A minibinder for a cyclic nucleotide-binding domain

The target is a cyclic nucleotide-binding domain-containing protein from an Ignavibacteria bacterium, and the sequence shown may be one domain of it.

Target sequence: MKEENNNIQVRSSLWSNIFKAESDEQKILDLLRKFPAFADLKKRELKMIRKIVHVREYLPNEIIFYEGDPGVSMFIIESGKVEISHTFKSGIKQELALLFAGDFMGEFSAIVEGFRTATATALTNTRLLIIFRPDLLELINREPSLGVKILLGFSKIFVEKLRNLNRDYLNLYELLHIEKQIEK

Starting design, a 72-residue minibinder: MSLRERLRAALRKMVDSGERLSPEQQARYAALFERFFGYPPRPAPSAAQEFGYALIESDDDEAVERFLEILE

Predicted structure:
Amino acid sequence: MKEENNNIQVRSSLWSNIFKAESDEQKILDLLRKFPAFADLKKRELKMIRKIVHVREYLPNEIIFYEGDPGVSMFIIESGKVEISHTFKSGIKQELALLFAGDFMGEFSAIVEGFRTATATALTNTRLLIIFRPDLLELINREPSLGVKILLGFSKIFVEKLRNLNRDYLNLYELLHIEKQIEK
Amino acid sequence: MSLRERLRAALRKMVDSGERLSPEQQARYAALFERFFGYPPRPAPSAAQEFGYALIESDDDEAVERFLEILE
């Protein structure tokens, strides 16, 4: 009776741990597929990405990266809240964005060397998926057919961001022209 | 294993474990960072991991070896 109950409890606990581990892994794979550069990857290819993904937790008010520092990684938010900010020469801090689960940041550093263009701060307990550029580039070089898909995906992300920037620039330029005409 | 493969392995263990540098490791990392970039590092939980991966991409074998020694 007790021995059978203990065996059942041990087997139930074992299966619960197995299902939890598979569920956590599937949640990570699902999150990776939401990132536009990985959306069209086969499951086998997505698992190759998963092998170079790291998971790290941040406490509230911890800095993830500083504006102006060299960037070597990108991040996907699994849970929590992240503030993207810029500090002007005056010392005034400006919030640029708030990011949540499913959002990504630092993608400018995913493929090409460069400096962080903003500061990222964890506002709550935050879990991040991290991909380091050297690992991603090594994978791209080793698996060229996967690499082409990834690079095309990043190209689409960057073109969209450039189009948005161009639109915002034109809107700002128009506002400045209207302001100058009024002051006349 | 090459120096960069060894450093990559050490960095993966550090990132996966969530371990932070000891105060002694932090001081040595900060000195190496400043020597490499010309300015002191700012405090962030993953700054050392970012630095390690930047070294992997560099041509500076001495810096790679020094950082590996800090982590080991």
């Amino acid at each position: 009776m007790k021995e059978e109950n203990n065996n059942i409890q041990v087997r139930s606990s074992l299966w619960s741990n197995i299902f939890k581990a598979e569920s956590d892994e599937q949640k990570i794979l699902d999150l990776l597929r939401k990132f536009p550069a990985f959306a069209d990857l086969k499951k086998r290819e997505l698992k190759m990405i998963r092998k170079i993904v790291h998971v790290r937790e941040y406490l509230p008010n911890e800095i993830i990266f500083y504006e102006g520092d060299p960037g070597v990684s990108m991040f996907i938010i699994e849970s929590g809240k992240v503030e993207i900010s810029h500090t002007f020469k005056s010392g005034i801090k400006q919030e640029l964005a708030l990011l949540f689960a499913g959002d990504f940041m630092g993608e400018f550093s995913a493929i090409v060397e460069g400096f962080r263009t903003a500061t990222a701060t964890a506002l709550t307990n935050t879990r991040l998926l991290i991909i380091f550029r050297p690992d991603l580039l090594e994978l791209i070089n080793r698996e060229p057919s996967l690499g082409v898909k990834i690079l095309l995906g990043f190209s689409k992300i960057f073109v969209e961001k450039l189009r948005n920037l161009n639109r915002d620039y034109l809107n700002l330029y128009e506002l400045l022209h209207i302001e100058k005409q009024i002051e006349k | 294993m090459s120096l960069r493969e060894r450093l990559r392995a050490a960095l993966r263990k550090m990132v996966d474990s969530g371990e932070r540098l000891s105060p002694e490791q932090q001081a040595r990392y900060a000195a190496l960072f400043e020597r490499f970039f010309g300015y002191p590092p700012r405090p962030a939980p993953s700054a050392a991991q970012e630095f390690g991966y930047a070294l992997i991409e560099s041509d500076d074998d001495e810096a790679v070896e020094r950082f590996l020694e800090i982590l080991e």

Every structure, contact and effect described here is computed from models of the complex; none has been measured in an experiment.

Q: The starting design serves as the first parent sequence. What happens when it takes Y39F/E50W/E57I? Binder Y39, in a loop, only grazes target G68, D69 and P70. E50, in helix 3, pairs with target R116, hydrogen-bonds to S73 and the backbone of V72, and rests on V72. E57, further along that helix, pairs with target R133 and touches P134, though it also sits near the like-charged E113.

A: The variant is predicted to be strongly damaging, so the parent sequence stays. The binder shifts its pose. W50 now lies against target P70, V72 and E113, I57 against F75 and F132, and F39 against P134 and E138. A likely reason is that two acidic side chains facing target arginines are replaced by uncharged ones, but the three replacements cannot be separated.

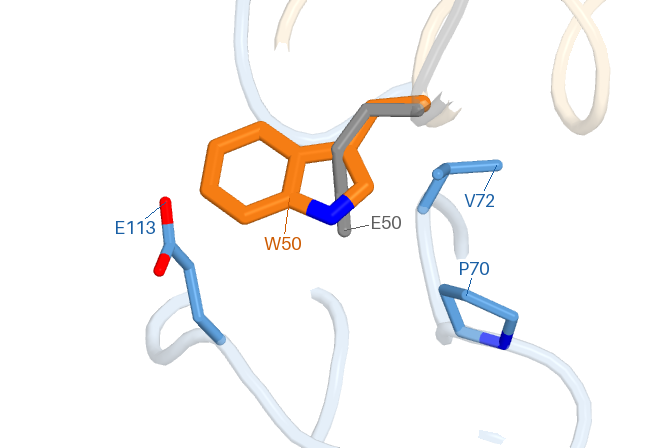
Close-up of E50W, with the old binder laid onto the new pose: old side chain gray, new one orange, target residues P70, V72 and E113 blue. Each close-up shows one of several predicted models, with close polar atoms joined by dashes; the discussion ignores those that don't recur across predictions.

Q: What does R8F/Y53R do? Binder R8, in helix 1, forms a salt bridge with target D135. Y53, in helix 3, covers target V72, F132 and P134.

A: This pair is expected to reduce affinity greatly, and the parent sequence is kept. The model does not settle on a trustworthy placement, so no new contacts can be read from it. The inference is that losing a charge partner for D135 and an aromatic ring over a greasy patch hurts, without showing which matters more.

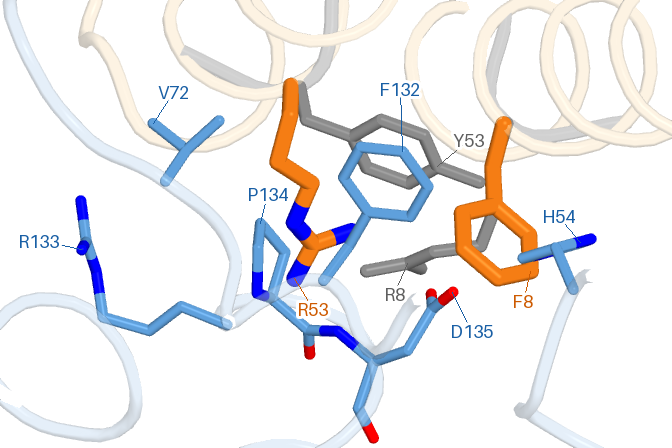
Close-up of R8F and Y53R, with the variant laid onto the parent pose; target residues H54, V72, F132, R133, P134 and D135 are drawn.

Q: What about E19R/P45H, two loop replacements? Binder E19 has no lasting contact with the target. P45 hydrogen-bonds to target R56 through its backbone and packs against Y58 and E62.

A: The variant is predicted to be damaging, and the parent sequence remains. H45 still reaches target R56 and Y58, and its backbone bonds with that of I63, but it no longer packs on E62. R19 finds no steady partner. These contacts do not clearly explain the loss.

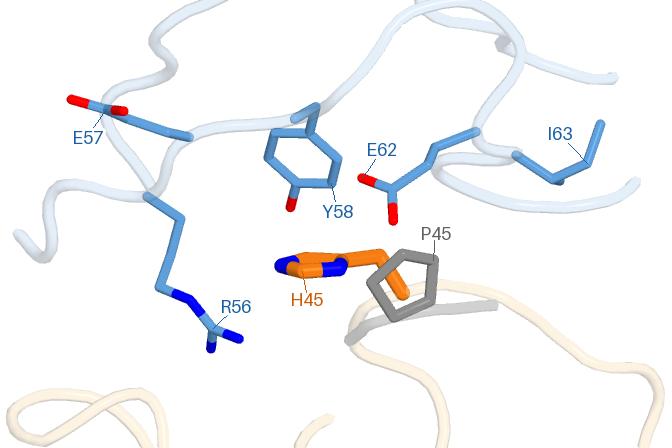
Close-up of P45H, with target residues R56, E57, Y58, E62 and I63.

Q: How does E50D fare alone? Binder E50 holds target R116 by a salt bridge, bonds to S73 and the backbone of V72, and packs on V72.

A: It is predicted to be tolerated, with about the same result as the parent sequence, which is not changed. In the model, D50 keeps only its packing on target V72, while binder Q49 gains a hydrogen bond to R56. Aspartate carries the same negative charge on a shorter side chain, which probably helps it pass next to a target arginine, even though no salt bridge is modelled here.

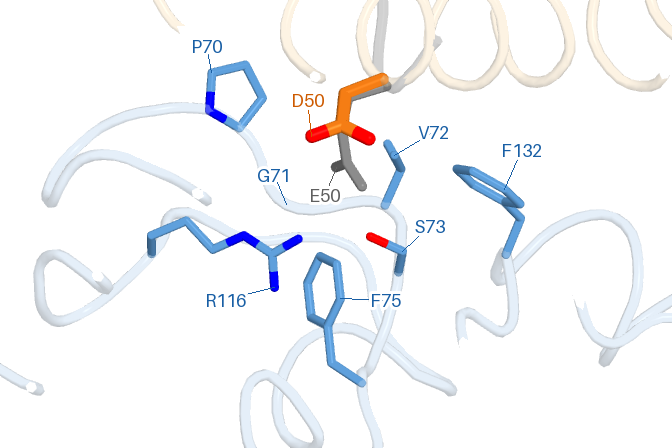
Close-up of E50D, with target residues P70, G71, V72, S73, F75, R116 and F132.

Q: What follows from D16H/R42Y? Binder D16, in helix 1, hydrogen-bonds to target H54. R42, in a loop, packs on target Y66, bonds to the backbone of E67 and forms a salt bridge with D69.

A: A large loss is predicted, and the parent sequence stands. The pose shifts, H16 has no steady contact, and Y42 keeps only target Y66. Binder R20 also loses its salt bridge with E62. One likely factor is that tyrosine cannot supply the positive charge that R42 offers D69, though D16H may share the blame.

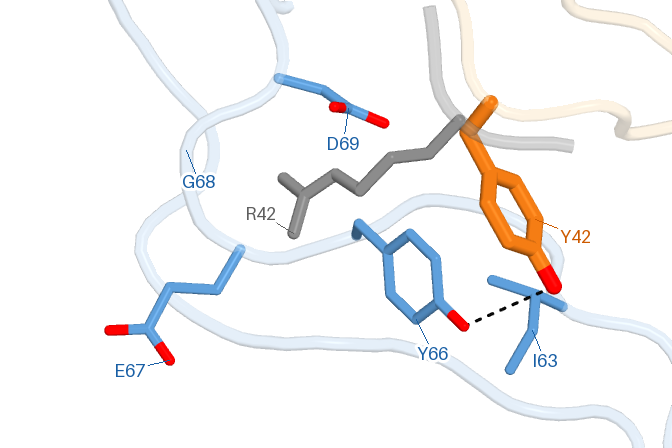
Close-up of R42Y, with target residues I63, Y66, E67, G68 and D69.

Q: And R12S? Binder R12, in helix 1, lies against target H54 and forms a salt bridge with D135.

A: This replacement is predicted to be advantageous, so the parent sequence now carries S12. The new side chain makes only slight contact with target H54 and gives up the salt bridge. The contacts alone therefore do not explain the gain; what can be said is that D135 still has binder R8 as a charged partner.

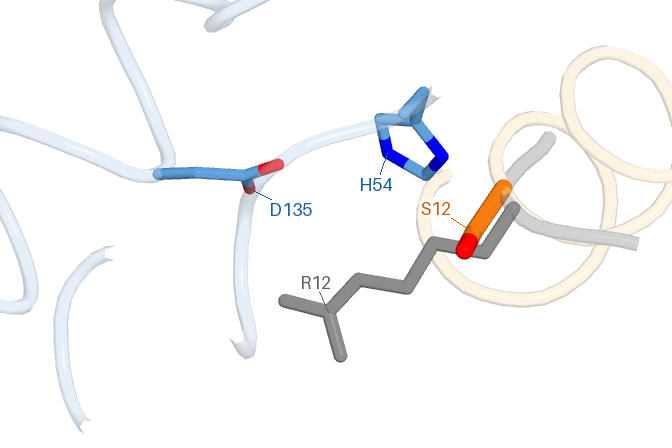
Close-up of R12S, with target residues H54 and D135.

Q: On this parent, what does Y39L/A54V/E57W do? Binder Y39 brushes target G68, D69, P70 and F115. A54, in helix 3, just reaches V72. E57 pairs with R133, touches P134 and sits near E113.

A: The variant is expected to reduce affinity greatly, and the S12 parent is retained. L39 has no steady contact, V54 packs on target V72, and W57 packs on P134 and L137. The added greasy contact does not compensate. Loss of the negative charge facing R133 is a plausible cause, but it is not isolated.

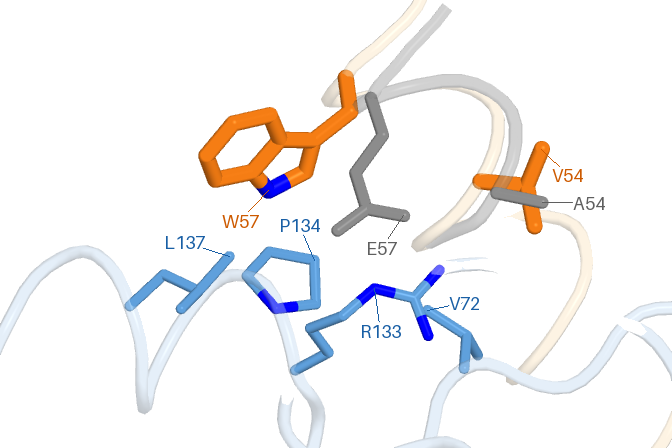
Close-up of A54V and E57W, with target residues V72, R133, P134 and L137.

Q: What if Y53Q is made by itself? Binder Y53 rests on target V72, F132 and P134.

A: It is predicted to be damaging, and the parent sequence keeps its tyrosine. Q53 touches the same three target residues, and binder Q49 even gains packing on F132. The contact list therefore hides the difference. The likely reason is that glutamine is polar and lacks an aromatic ring, so it suits this mostly nonpolar patch less well.

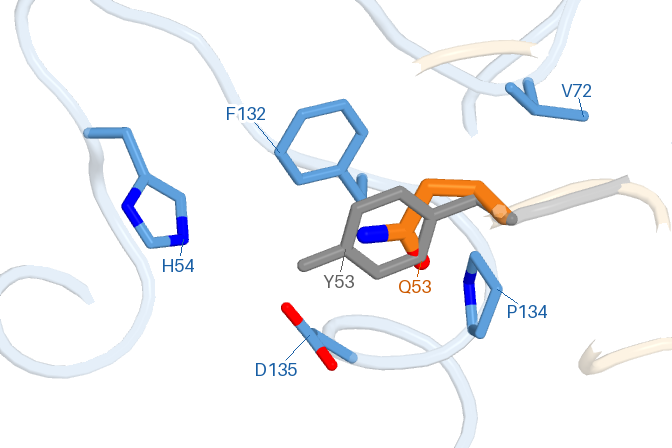
Close-up of Y53Q, with target residues H54, V72, F132, P134 and D135.

Q: What does R42K change? Binder R42 packs on target Y66, bonds to the backbone of E67 and pairs with D69.

A: Next to nothing: the replacement is predicted to be tolerated, and the parent sequence keeps R42. K42 still packs on target Y66 and bonds to the backbone of E67, but its salt bridge with D69 is not modelled. Lysine is also positively charged, which probably explains why it serves about as well.

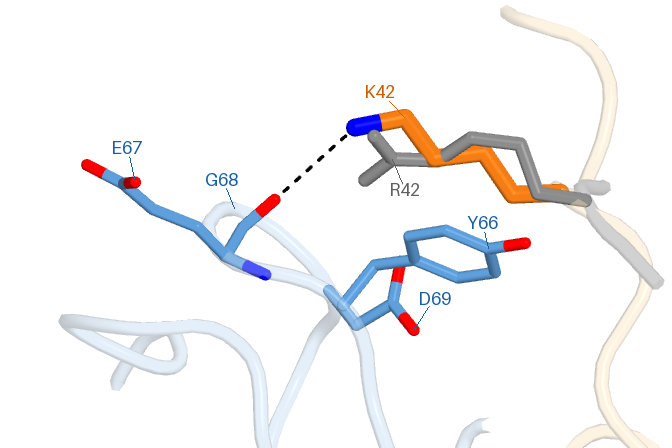
Close-up of R42K, with target residues Y66, E67, G68 and D69.

Q: How does S12A compare? Binder S12 has slight contact with target H54.

A: The two are predicted to perform about equally, and S12 stays. A12 meets target H54 just as lightly. Since removing the hydroxyl costs nothing noticeable, the earlier gain probably did not depend on serine's polarity; a small side chain appears to be enough.

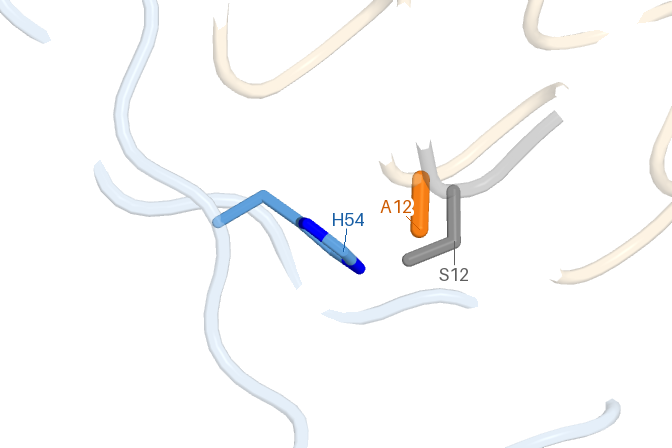
Close-up of S12A, with target residue H54.

Q: What comes of Y39H/P45M/S46D? Binder Y39 skims target G68, D69, P70 and F115. P45 bonds to R56 through its backbone and packs on Y58 and E62. S46, at helix 3, hydrogen-bonds to Y58.

A: The set is predicted to be tolerated, with no clear change, and the parent sequence is kept. H39 loses its light contacts. M45 still packs on target Y58 and E62, and its backbone now bonds with that of I63. D46 keeps Y58 and adds a salt bridge with R56, as expected for opposite charges. That new pairing brings no visible net benefit, and the individual effects remain unknown.

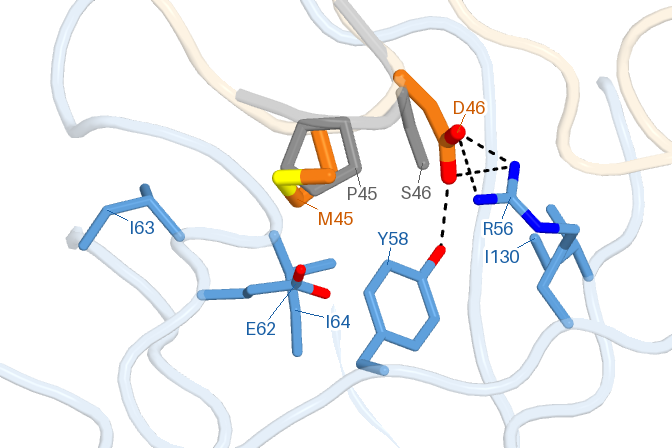
Close-up of P45M and S46D, with target residues R56, Y58, E62, I63, I64 and I130.

Q: Does E50D behave differently on the S12 parent? Binder E50 again pairs with target R116, bonds to S73 and the backbone of V72, and packs on V72.

A: No, it is again predicted to be tolerated, and E50 remains. This time D50 keeps the salt bridge with target R116, the bond to S73 and the packing on V72, losing only the bond to the V72 backbone. The shared negative charge is the simplest explanation for the similar result.

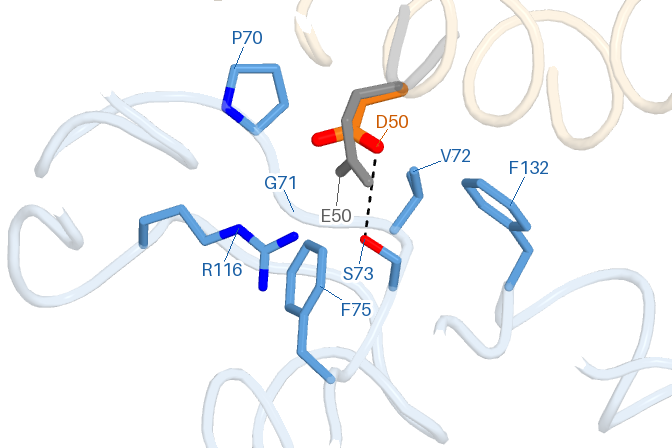
Close-up of E50D on the S12 parent, with target residues P70, G71, V72, S73, F75, R116 and F132.

Q: What is the effect of R8S/R42I/A44F? Binder R8 pairs with target D135. R42 packs on Y66, bonds to the backbone of E67 and pairs with D69. A44, in the same loop, packs on I63 and Y66.

A: The variant is predicted to be damaging, so the parent sequence stays. S8 has no steady contact, and I42 keeps only target Y66. F44 covers I63, F65 and Y66, yet this wider greasy contact does not rescue the variant. Losing two positive charges that face target aspartates is a likely contributor, though F44 could be one too.

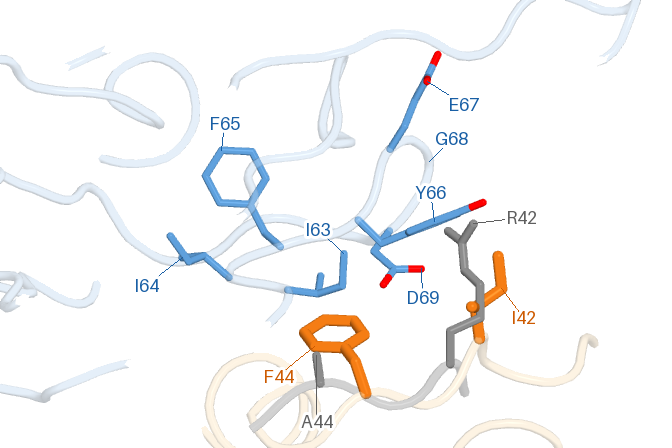
Close-up of R42I and A44F, with target residues I63, I64, F65, Y66, E67, G68 and D69.

Q: What about M14F/G18N? Binder M14, in helix 1, has no steady contact with the target, and G18, in the loop that follows, only brushes R56.

A: The pair is expected to enhance affinity, and the parent sequence now carries S12, F14 and N18. F14 lightly meets target R56. N18 packs on R56 and E57 and its side chain bonds to the backbone of E57. Asparagine brings a polar side chain where glycine has none, which may account for part of the gain, but F14 is not tested separately.

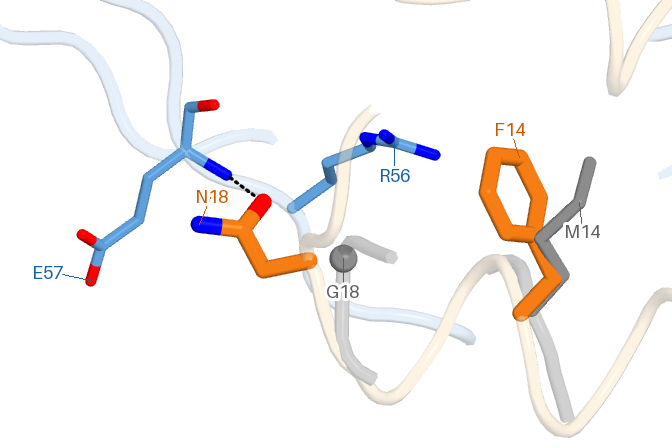
Close-up of M14F and G18N, with target residues R56 and E57.

Q: What does V15I do on the new parent? Binder V15, in helix 1, packs on target H54 and F132.

A: It is predicted to be tolerated, with about the same result, so V15 is kept for now. I15 holds both contacts and extends to target R56, while binder Y53 gains a hydrogen bond to D135. Isoleucine is only slightly larger than valine and equally nonpolar, which fits the small effect.

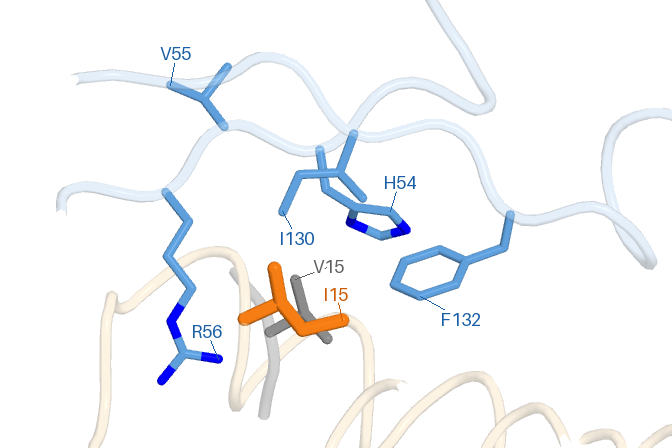
Close-up of V15I, with target residues H54, V55, R56, I130 and F132.

Q: And V15A/D16R/A54E? Binder V15 packs on target H54 and F132, D16 packs on and hydrogen-bonds to H54, and A54 lightly touches V72.

A: The variant is predicted to be strongly damaging, and the parent sequence is unchanged. A15 has only faint contact with target H54 and V55, R16 finds no steady partner, and E54 packs on V72. Alanine is probably too small to fill the space that valine covers, but the three replacements share the result.

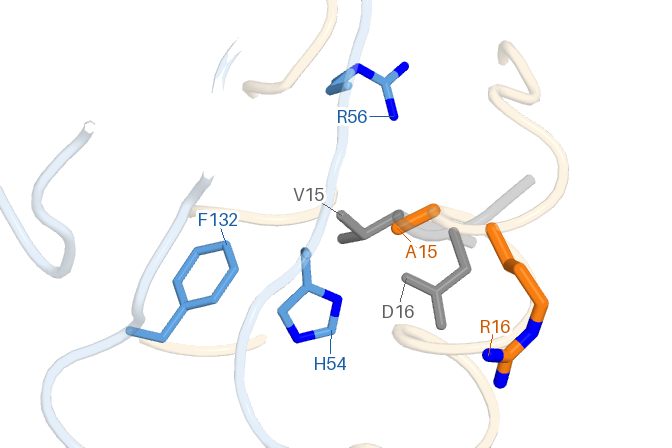
Close-up of V15A and D16R, with target residues H54, R56 and F132.

Q: What happens with V15I/F37Y/A44S? Binder V15 packs on target H54 and F132. F37, in helix 2, packs on P70. A44 packs on I63 and Y66.

A: This combination is predicted to be advantageous, and the parent sequence takes on I15, Y37 and S44. I15 again adds target R56, Y37 still packs on P70, and the S44 side chain bonds to the backbone of I63 and I64. V15I alone made no clear difference, so the gain probably involves F37Y, A44S or the combination. Serine's ability to hydrogen-bond, which alanine's side chain lacks, is one possible reason.

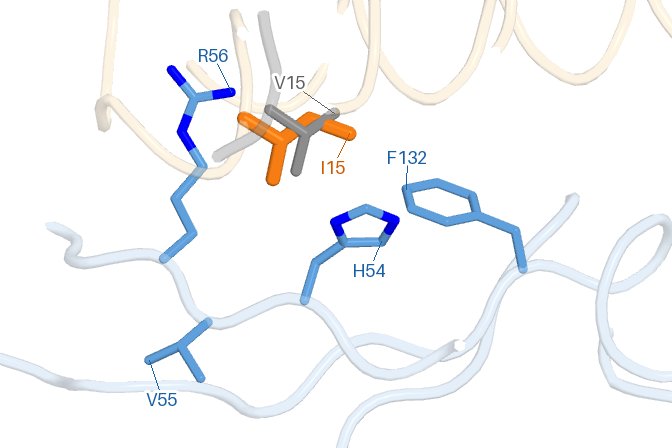
Close-up of V15I in this variant, with target residues H54, V55, R56 and F132.

Q: What does P43Y/Q49N/E57R do to that parent? Binder P43 bonds to target Y66 through its backbone. Q49, in helix 3, hydrogen-bonds to R56 and Y58 and packs on F132. E57 pairs with R133, touches P134 and lies near E113.

A: It is predicted to be damaging, and the parent sequence holds. Y43 only skims target Y66, N49 keeps F132 but loses both hydrogen bonds, and R57 keeps only P134. Placing a positive charge near target R133 is a likely problem, though the other two replacements may also contribute.

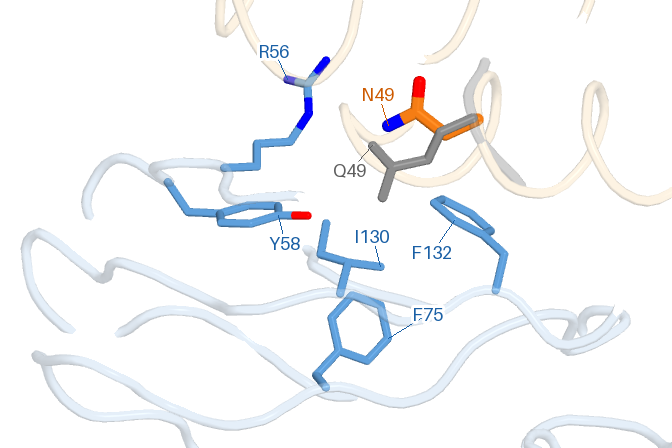
Close-up of Q49N, with target residues R56, Y58, F75, I130 and F132.

Q: Which sequence leads at the end?

A: The best design is the one carrying R12S/M14F/V15I/G18N/F37Y/A44S, and it is predicted to be far better than the starting design. The model places it with confidence.

Final design: MSLRERLRAALSKFIDSNERLSPEQQARYAALFERFYGYPPRPSPSAAQEFGYALIESDDDEAVERFLEILE

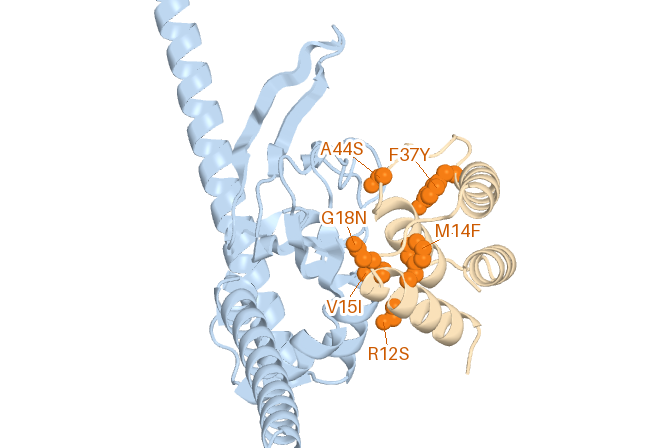
The whole final complex, with the target pale blue, the binder pale orange, and the side chains that differ from the start shown as orange spheres.

Q: What does this target want from a binder?

A: The predictions favor matching its charges first. Binder position 50 needs an acid facing target R116, and either glutamate or aspartate serves. Position 42 wants a positive charge near D69, from arginine or lysine. E57 opposite R133 and R8 opposite D135 also look worth keeping, although their replacements were only tried alongside others.

Next comes the nonpolar patch. Position 53 favors tyrosine over target V72, F132 and P134; glutamine alone is predicted to be worse. Position 15 accepts valine or isoleucine, while alanine appears only in a damaging combination. Position 12 does better with a small residue than with arginine. Asparagine at 18 and serine at 44 offer hydrogen bonds to the target backbone, but each arrived with other replacements, so their own shares are uncertain.

What to avoid, on these predictions, is trading the charges at 42, 50 or 57 for greasy bulk, or assuming that more contact means stronger binding. Several damaging variants gained packing, and R12S improved the prediction while losing a salt bridge.